Scientist: A proline at the start of a short helix marks this site on the target, a peptidoglycan endopeptidase.

The target sequence is: MLDKYRSARYKSGGRGERVGGIRLFDCYGLVRAVRAEQYGLPTLPTYAGVPTDNPRRVNVALREVRQGLQPCGVQSGAMVLCWTGELALHCGVVVPLNGLLGVLECTVDAGVRWQSVRSFTAEFSNVEYFT

The starting minibinder, 81 residues long, is: MSKGKEVKTGKELVDALKENIDKLPKAIRRILKQFGDSKDLYKLLTEIIEKRGKAFLRKFAEYLDKKVPEKGFDWKKVFLN

In silico complex, binder last:
Amino acid sequence: MLDKYRSARYKSGGRGERVGGIRLFDCYGLVRAVRAEQYGLPTLPTYAGVPTDNPRRVNVALREVRQGLQPCGVQSGAMVLCWTGELALHCGVVVPLNGLLGVLECTVDAGVRWQSVRSFTAEFSNVEYFT
Amino acid sequence: MSKGKEVKTGKELVDALKENIDKLPKAIRRILKQFGDSKDLYKLLTEIIEKRGKAFLRKFAEYLDKKVPEKGFDWKKVFLN
């Protein structure tokens, strides 16, 4: 599963479009793609045109996505909503690697990476899980 | 280095964070890399500071000190004197 996303690159507003054989995602675009492609979950709203370099618009969009999903525990396919204070500025998706649940995310500096849930959540004020 | 002035704007907050970037958690460094020269970020942070005042700065400083403890360094002093 990770092999399908590992070569993707970060682009503000990216929703999985291919350029030169490389997929482009932002944080939300990766979550949207993984949930639909790997877990058969209902496709999240695209929020086309919401750039990830505008924190107000990211916060509004992620809060709206949150309202349309069901809270859950740590489980495969869950969206991880990441709070920095009162702002929802990042998200990831829970996926297993070698029998351990972790968070797959796409960031501007590292592209697509996976961390254990414990290592990932230590970076934020609070995280929430939605299915 | 103590400055003796209180952060009052979003730009001043971001400048203070950047001046001490090696004392920031990874999540905050990523936010600064993604949004750090954005006037939208400065405006948003200024609005939060205006609405919540020192309480926001104090709570944010506590979060930063907890995530990256540093001997002899105190984010409350950076933000509030």
């Amino acid at each position: 599963m990770l092999d399908k996303y590992r070569s993707a690159r970060y682009k503000s507003g990216g929703r999985g479009e291919r350029v030169g054989g490389i997929r482009l995602f932002d944080c939300y675009g990766l979550v949207r793609a993984v949930r639909a492609e790997q877990y058969g979950l209902p496709t999240l709203p695209t929020y086309a045109g919401v750039p990830t370099d505008n924190p107000r618009r990211v916060n509004v969009a992620l809060r709206e996505v949150r309202q349309g999903l069901q809270p859950c525990g740590v489980q495969s396919g869950a969206m991880v909503l990441c709070w920095t204070g009162e702002l929802a500025l990042h998200c990831g998706v829970v996926v297993p690697l070698n029998g351990l649940l972790g968070v797959l995310e796409c960031t501007v500096d590292a592209g697509v990476r996976w961390q254990s849930v414990r290592s990932f959540t230590a970076e934020f004020s609070n995280v929430e899980y939605f299915t | 280095m103590s400055k003796g002035k209180e952060v009052k704007t979003g730009k001043e907050l971001v400048d203070a964070l950047k001046e001490n970037i090696d004392k920031l958690p990874k999540a905050i460094r990523r936010i600064l890399k993604q949004f750090g020269d954005s006037k939208d970020l400065y405006k948003l942070l200024t609005e939060i500071i205006e609405k919540r005042g020192k309480a926001f700065l104090r709570k944010f400083a506590e979060y930063l000190d907890k995530k990256v403890p540093e001997k002899g360094f105190d984010w409350k002093k950076v933000f509030l004197n």

How do they meet?

Colleague: The structures and outcomes here are all computed, so they are plausible estimates rather than measurements. That proline, target P55, lies against binder F35 from helix 2 and L41 and L44 from helix 3. Nearby, the target offers nonpolar L87 and L89 and charged D53, R56 and E86. Each design is made from and compared with the best so far, called the reference, which is initially the starting minibinder.

Scientist: What do the binder replacements F35M and L44F do together?

Colleague: The ranking is about the same. Methionine keeps the old ring's contacts with target D53 and P55 but loses T52, N54 and L89. F44 touches target P55, R56 and L87, as leucine does. One replacement could be masking the other.

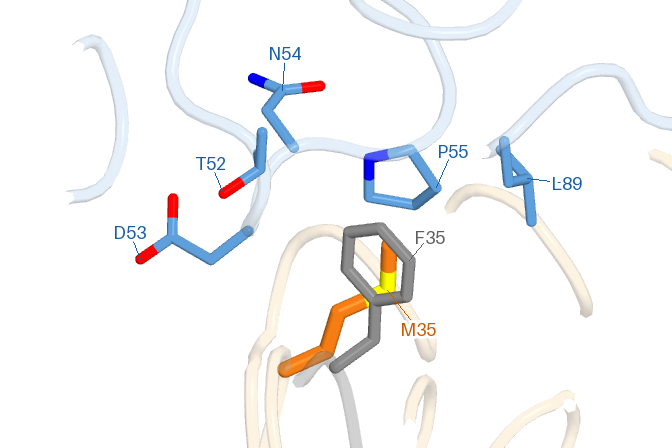
F35M, with the old side chain gray, the new one orange, and target T52, D53, N54, P55 and L89 blue. Only one of the repeated predictions is pictured each time, with dashes for its possible hydrogen bonds; the description keeps to bonds found in a majority of the models.

Scientist: And A27Y with F35R, both in helix 2?

Colleague: That design ranks far worse. In the reference, A27 nestles against target E123 and F124, but neither new side chain can be placed reliably. Crowding at position 27 or a charge beside target P55 and L89 might be responsible.

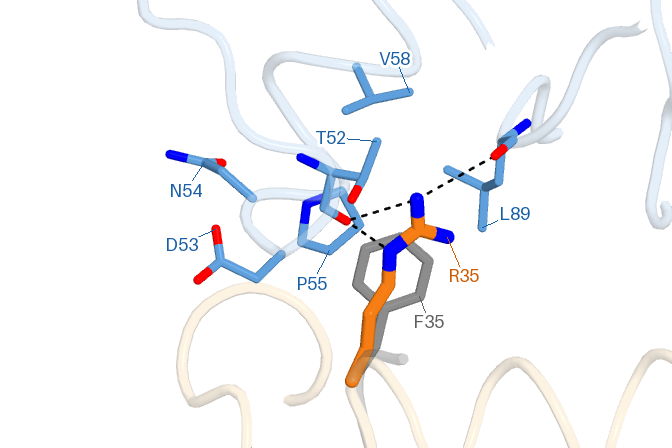
F35R beside target T52, D53, N54, P55, V58 and L89.

Scientist: What about the neighbours Q34I and F35Y?

Colleague: The predicted effect is neutral. Isoleucine cannot make glutamine's hydrogen bonds to target Y10 and the T52 backbone, and instead rests against Y10 and V108. Y35 remains aromatic and still covers target D53, P55 and L89.

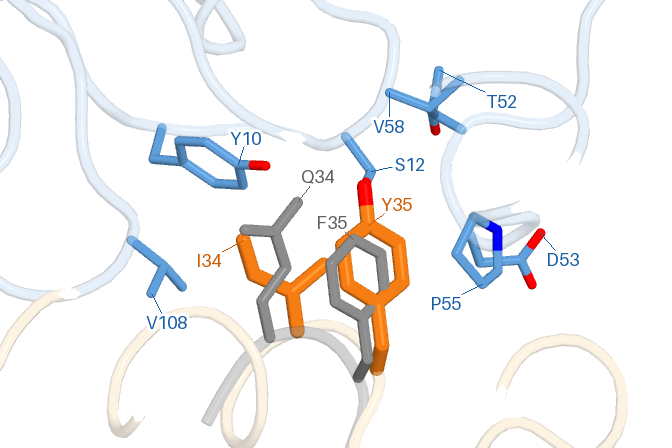
Q34I and F35Y among target residues including Y10, T52, P55 and V108.

Scientist: How does I31V in helix 2 fare with R52H in helix 3?

Colleague: It ranks level with the reference. The shorter valine keeps target L89 but loses T84. Histidine only grazes target E86, where arginine forms a salt bridge, so that bridge appears dispensable.

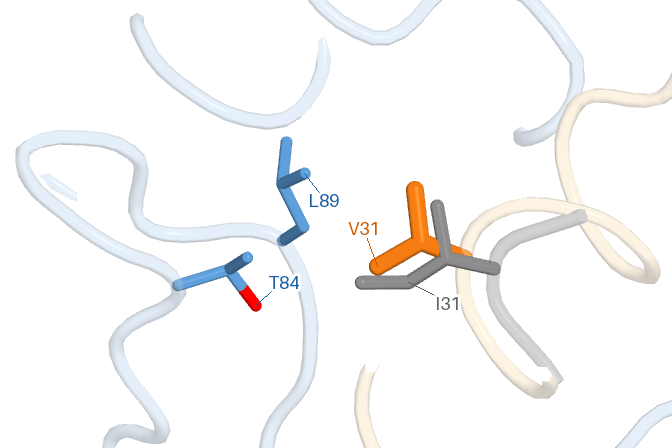
I31V with target T84 and L89.

Scientist: Suppose D40S in helix 3 accompanies Y63R in helix 4?

Colleague: The modelled interface holds steady. Position 40 trades a hydrogen bond to target N54 for one to the D53 backbone, which may compensate. R63 merely brushes target G85, giving up tyrosine's hydrogen bond to the E123 backbone and its contact with S125.

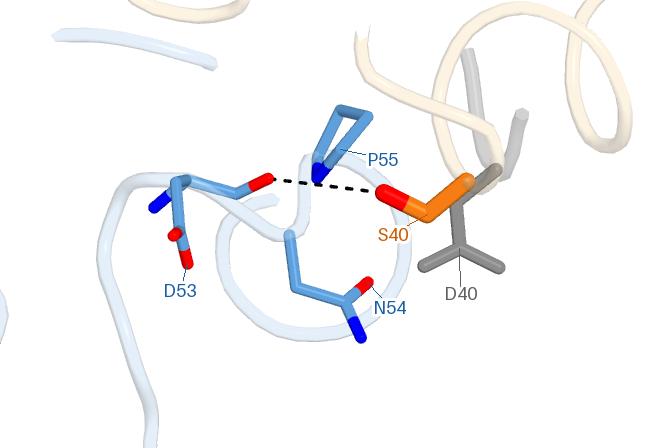
D40S near target D53, N54 and P55.

Scientist: And L44F paired with Y63Q?

Colleague: The ranking hardly moves. The larger F44 keeps leucine's partners and also reaches target N59, while Q63 leaves target E123 and S125 for G85. Both positions seem to allow some variety.

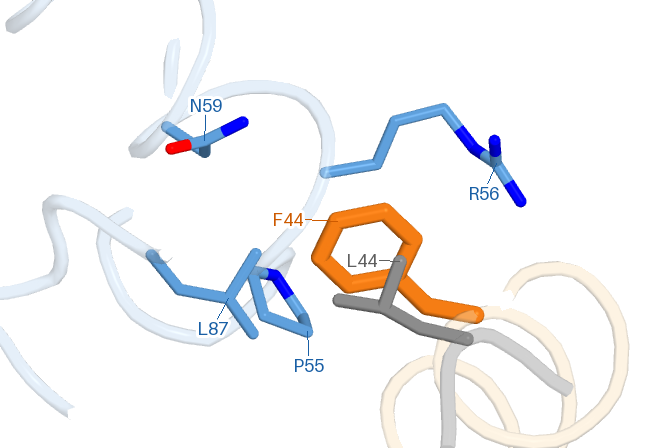
L44F with target P55, R56, N59 and L87.

Scientist: What happens with Q34T plus E47A in helix 3?

Colleague: The predicted effect is strongly negative. Their new positions are uncertain, but alanine cannot keep the salt bridge from E47 to target R56, and threonine may be too short for glutamine's hydrogen bonds. Either loss could matter.

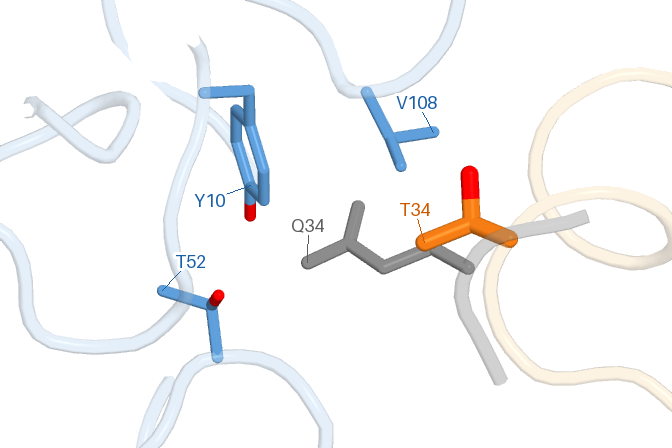
Q34T, laid onto the earlier design's pose, with target Y10, T52 and V108.

Scientist: And E47R alone?

Colleague: It ranks worse. There is no dependable geometry for R47, but the replacement turns the acidic partner of target R56 into a like charge. That suggests the original pairing is useful.

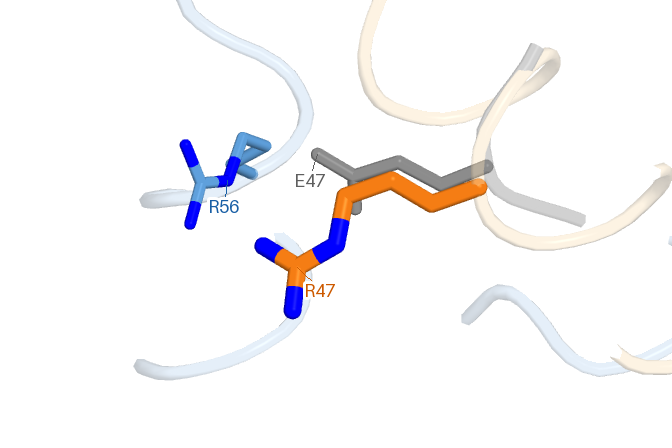
E47R and target R56.

Scientist: What does I28V do in helix 2?

Colleague: The modelled interface improves, and this design becomes the reference. Both side chains only skim target T84, so direct contacts don't explain it. Elsewhere, binder D40 gains contact with target P55 and binder F56 with target E86, while binder R30 and K33 lose salt bridges. Perhaps the smaller valine lets the helices settle differently.

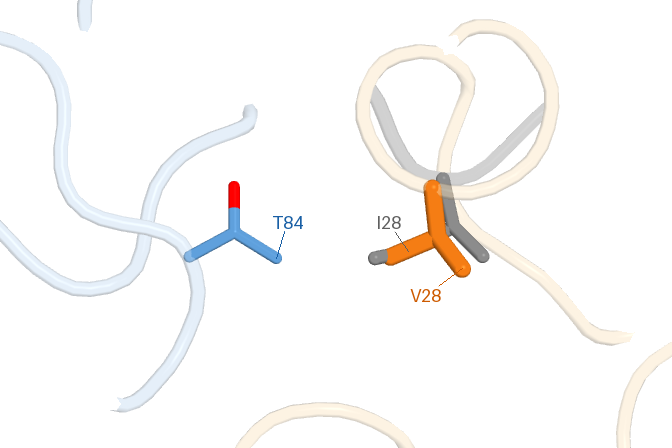
I28V beside target T84.

Scientist: With V28 carried forward, what about I31F?

Colleague: The modelled interface deteriorates sharply. Isoleucine fits against target T84 and L89, whereas phenylalanine retains only L89. Valine also loses T84 without an evident penalty, so the ring's bulk is the likelier problem.

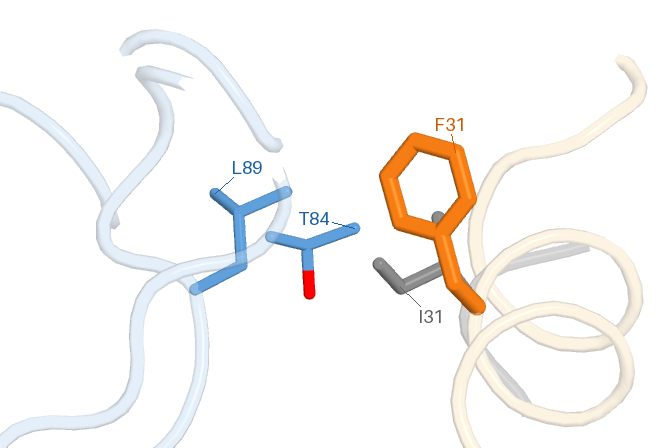
I31F with target T84 and L89.

Scientist: How about F35I with S38K, in the loop after helix 2?

Colleague: The pair is predicted to destabilize the complex. I35 keeps target P55 but loses D53 and L89, and K38 lacks even serine's faint contact with target D53 and P55. A short, branched side chain may cover this patch poorly, though the lysine could contribute.

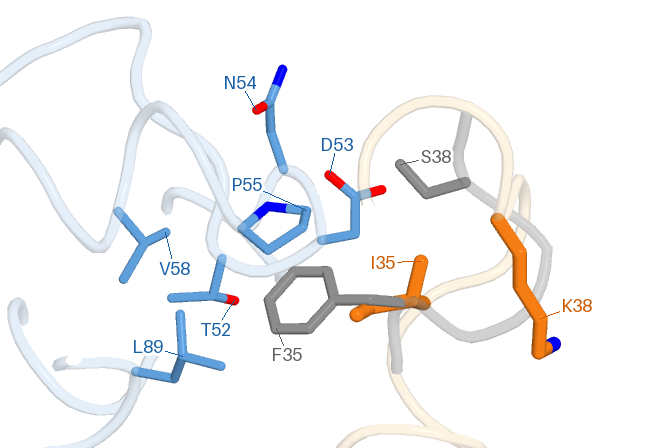
F35I and S38K among target residues including D53, P55 and L89.

Scientist: And L41I, in helix 3?

Colleague: Its predicted effect is negative. Either isomer touches target P55, but binder D40 stops packing against target N54, and binder F56 leaves target E86. Branching closer to the backbone may disturb how the helix sits.

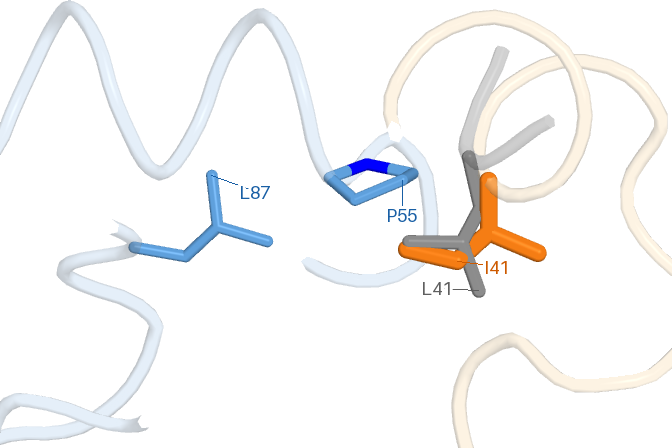
L41I near target P55 and L87.

Scientist: What comes of K43E in helix 3 with F56H in helix 4?

Colleague: This design ranks better, and both replacements enter the reference. Position 43 stays at the fringe of target R56, and histidine lies against target E86 as phenylalanine does. Glutamate may suit the nearby arginine better than lysine, but the unchanged contacts cannot tell us which replacement helps.

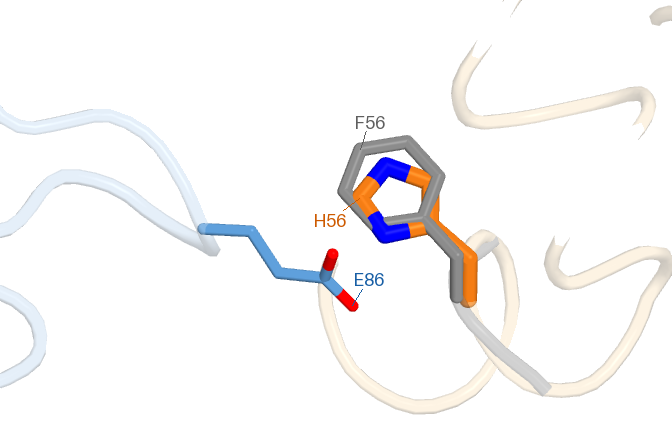
F56H beside target E86.

Scientist: Then F35W, with H56F restoring the phenylalanine?

Colleague: Together they are predicted to stabilize the complex, giving a new reference that retains V28 and E43. Tryptophan keeps the packing against target T52, D53, P55 and L89 and, having a ring NH, adds a hydrogen bond to the T52 backbone. Position 56 still touches target E86. W35 is a plausible cause, but it is not isolated.

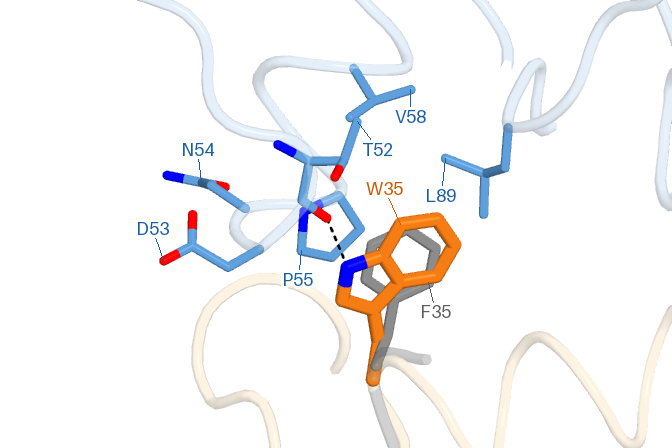
F35W with target T52, D53, N54, P55, V58 and L89.

Scientist: What about W35Y with I21K, in a binder loop?

Colleague: The ranking is essentially unchanged. Neither residue at position 21 makes lasting contact with the target. Y35 loses target T52, hydrogen bond included, but its ring still spans D53, P55 and L89, so that bond may not be essential.

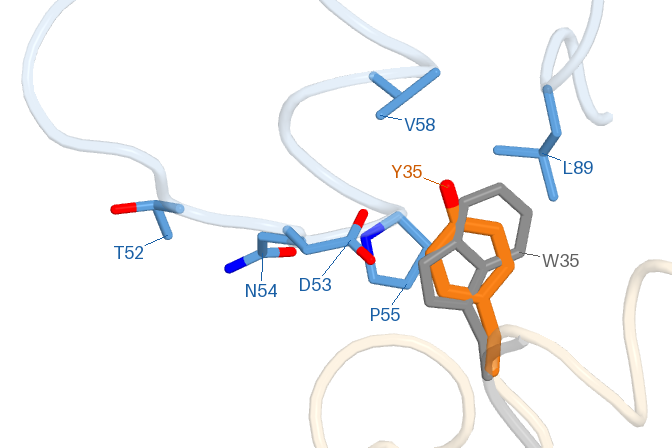
W35Y beside target T52, D53, N54, P55, V58 and L89.

Scientist: And W35Y with S38D?

Colleague: Here the modelled interface deteriorates. Tyrosine keeps tryptophan's contacts this time, even the hydrogen bond. D38 lies against target P55, which serine only grazes, while binder L41 loses its contact there. Since tyrosine is tolerated alongside I21K, I suspect the aspartate, whose charge may sit badly near target D53.

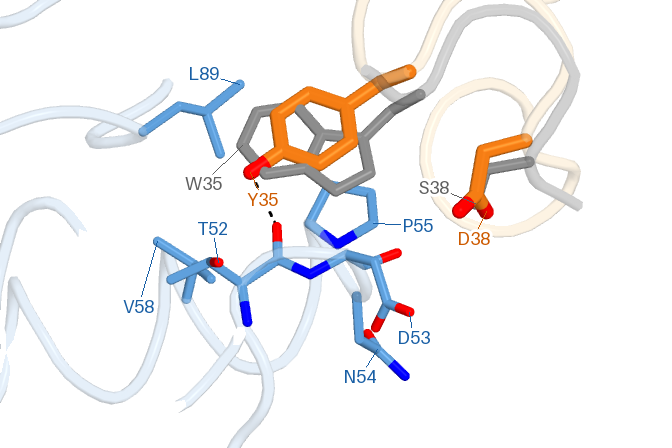
W35Y and S38D among target residues including T52, D53 and P55.

Scientist: How does A27I with E47K compare?

Colleague: It ranks far worse. I27 still touches target E123 and F124 but loses the hydrogen bond from alanine's backbone to E123. K47 gives up the salt bridge to target R56 and finds no stable partner. That agrees with E47R, although bulk at position 27 may add to the cost.

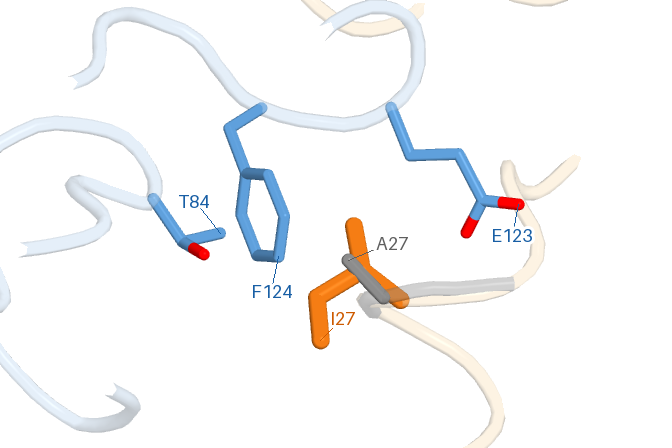
A27I near target T84, E123 and F124.

Scientist: Which design is best overall?

Colleague: The one carrying I28V, F35W and K43E. It ranks far better than the start, and its interface is predicted with confidence.

Its sequence is: MSKGKEVKTGKELVDALKENIDKLPKAVRRILKQWGDSKDLYELLTEIIEKRGKAFLRKFAEYLDKKVPEKGFDWKKVFLN

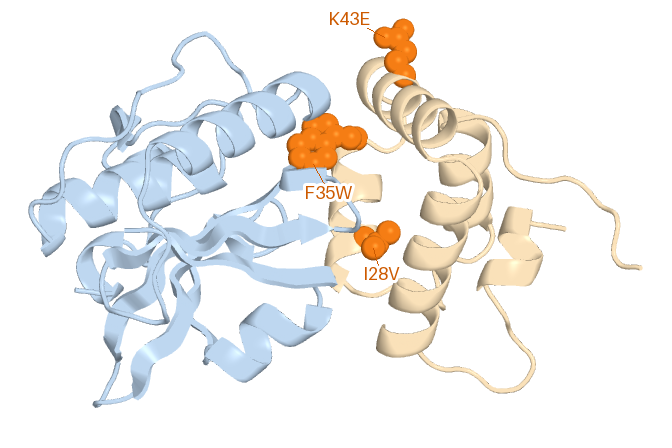
The whole final complex, with the target pale blue, the binder pale orange, and side chains that differ from the start as orange spheres.

Scientist: So what does this target want from a binder?

Colleague: The predictions favor a broad aromatic side chain at binder position 35, covering target D53, P55 and L89. Around it they favor leucine at 41 against target P55, a modest aliphatic residue at 31 against target L89, and glutamate at 47 opposite target R56. Valine is preferred to isoleucine at 28. The best design also has alanine at 27, serine at 38 and glutamate at 43, though evidence for those comes only from paired replacements. Binder positions 40, 44, 52 and 63 appear more forgiving.

The predictions argue against phenylalanine at 31, isoleucine at 41 and a positive charge at 47. Less certainly, they also disfavor bulk at 27, arginine or isoleucine at 35, and either charge at 38.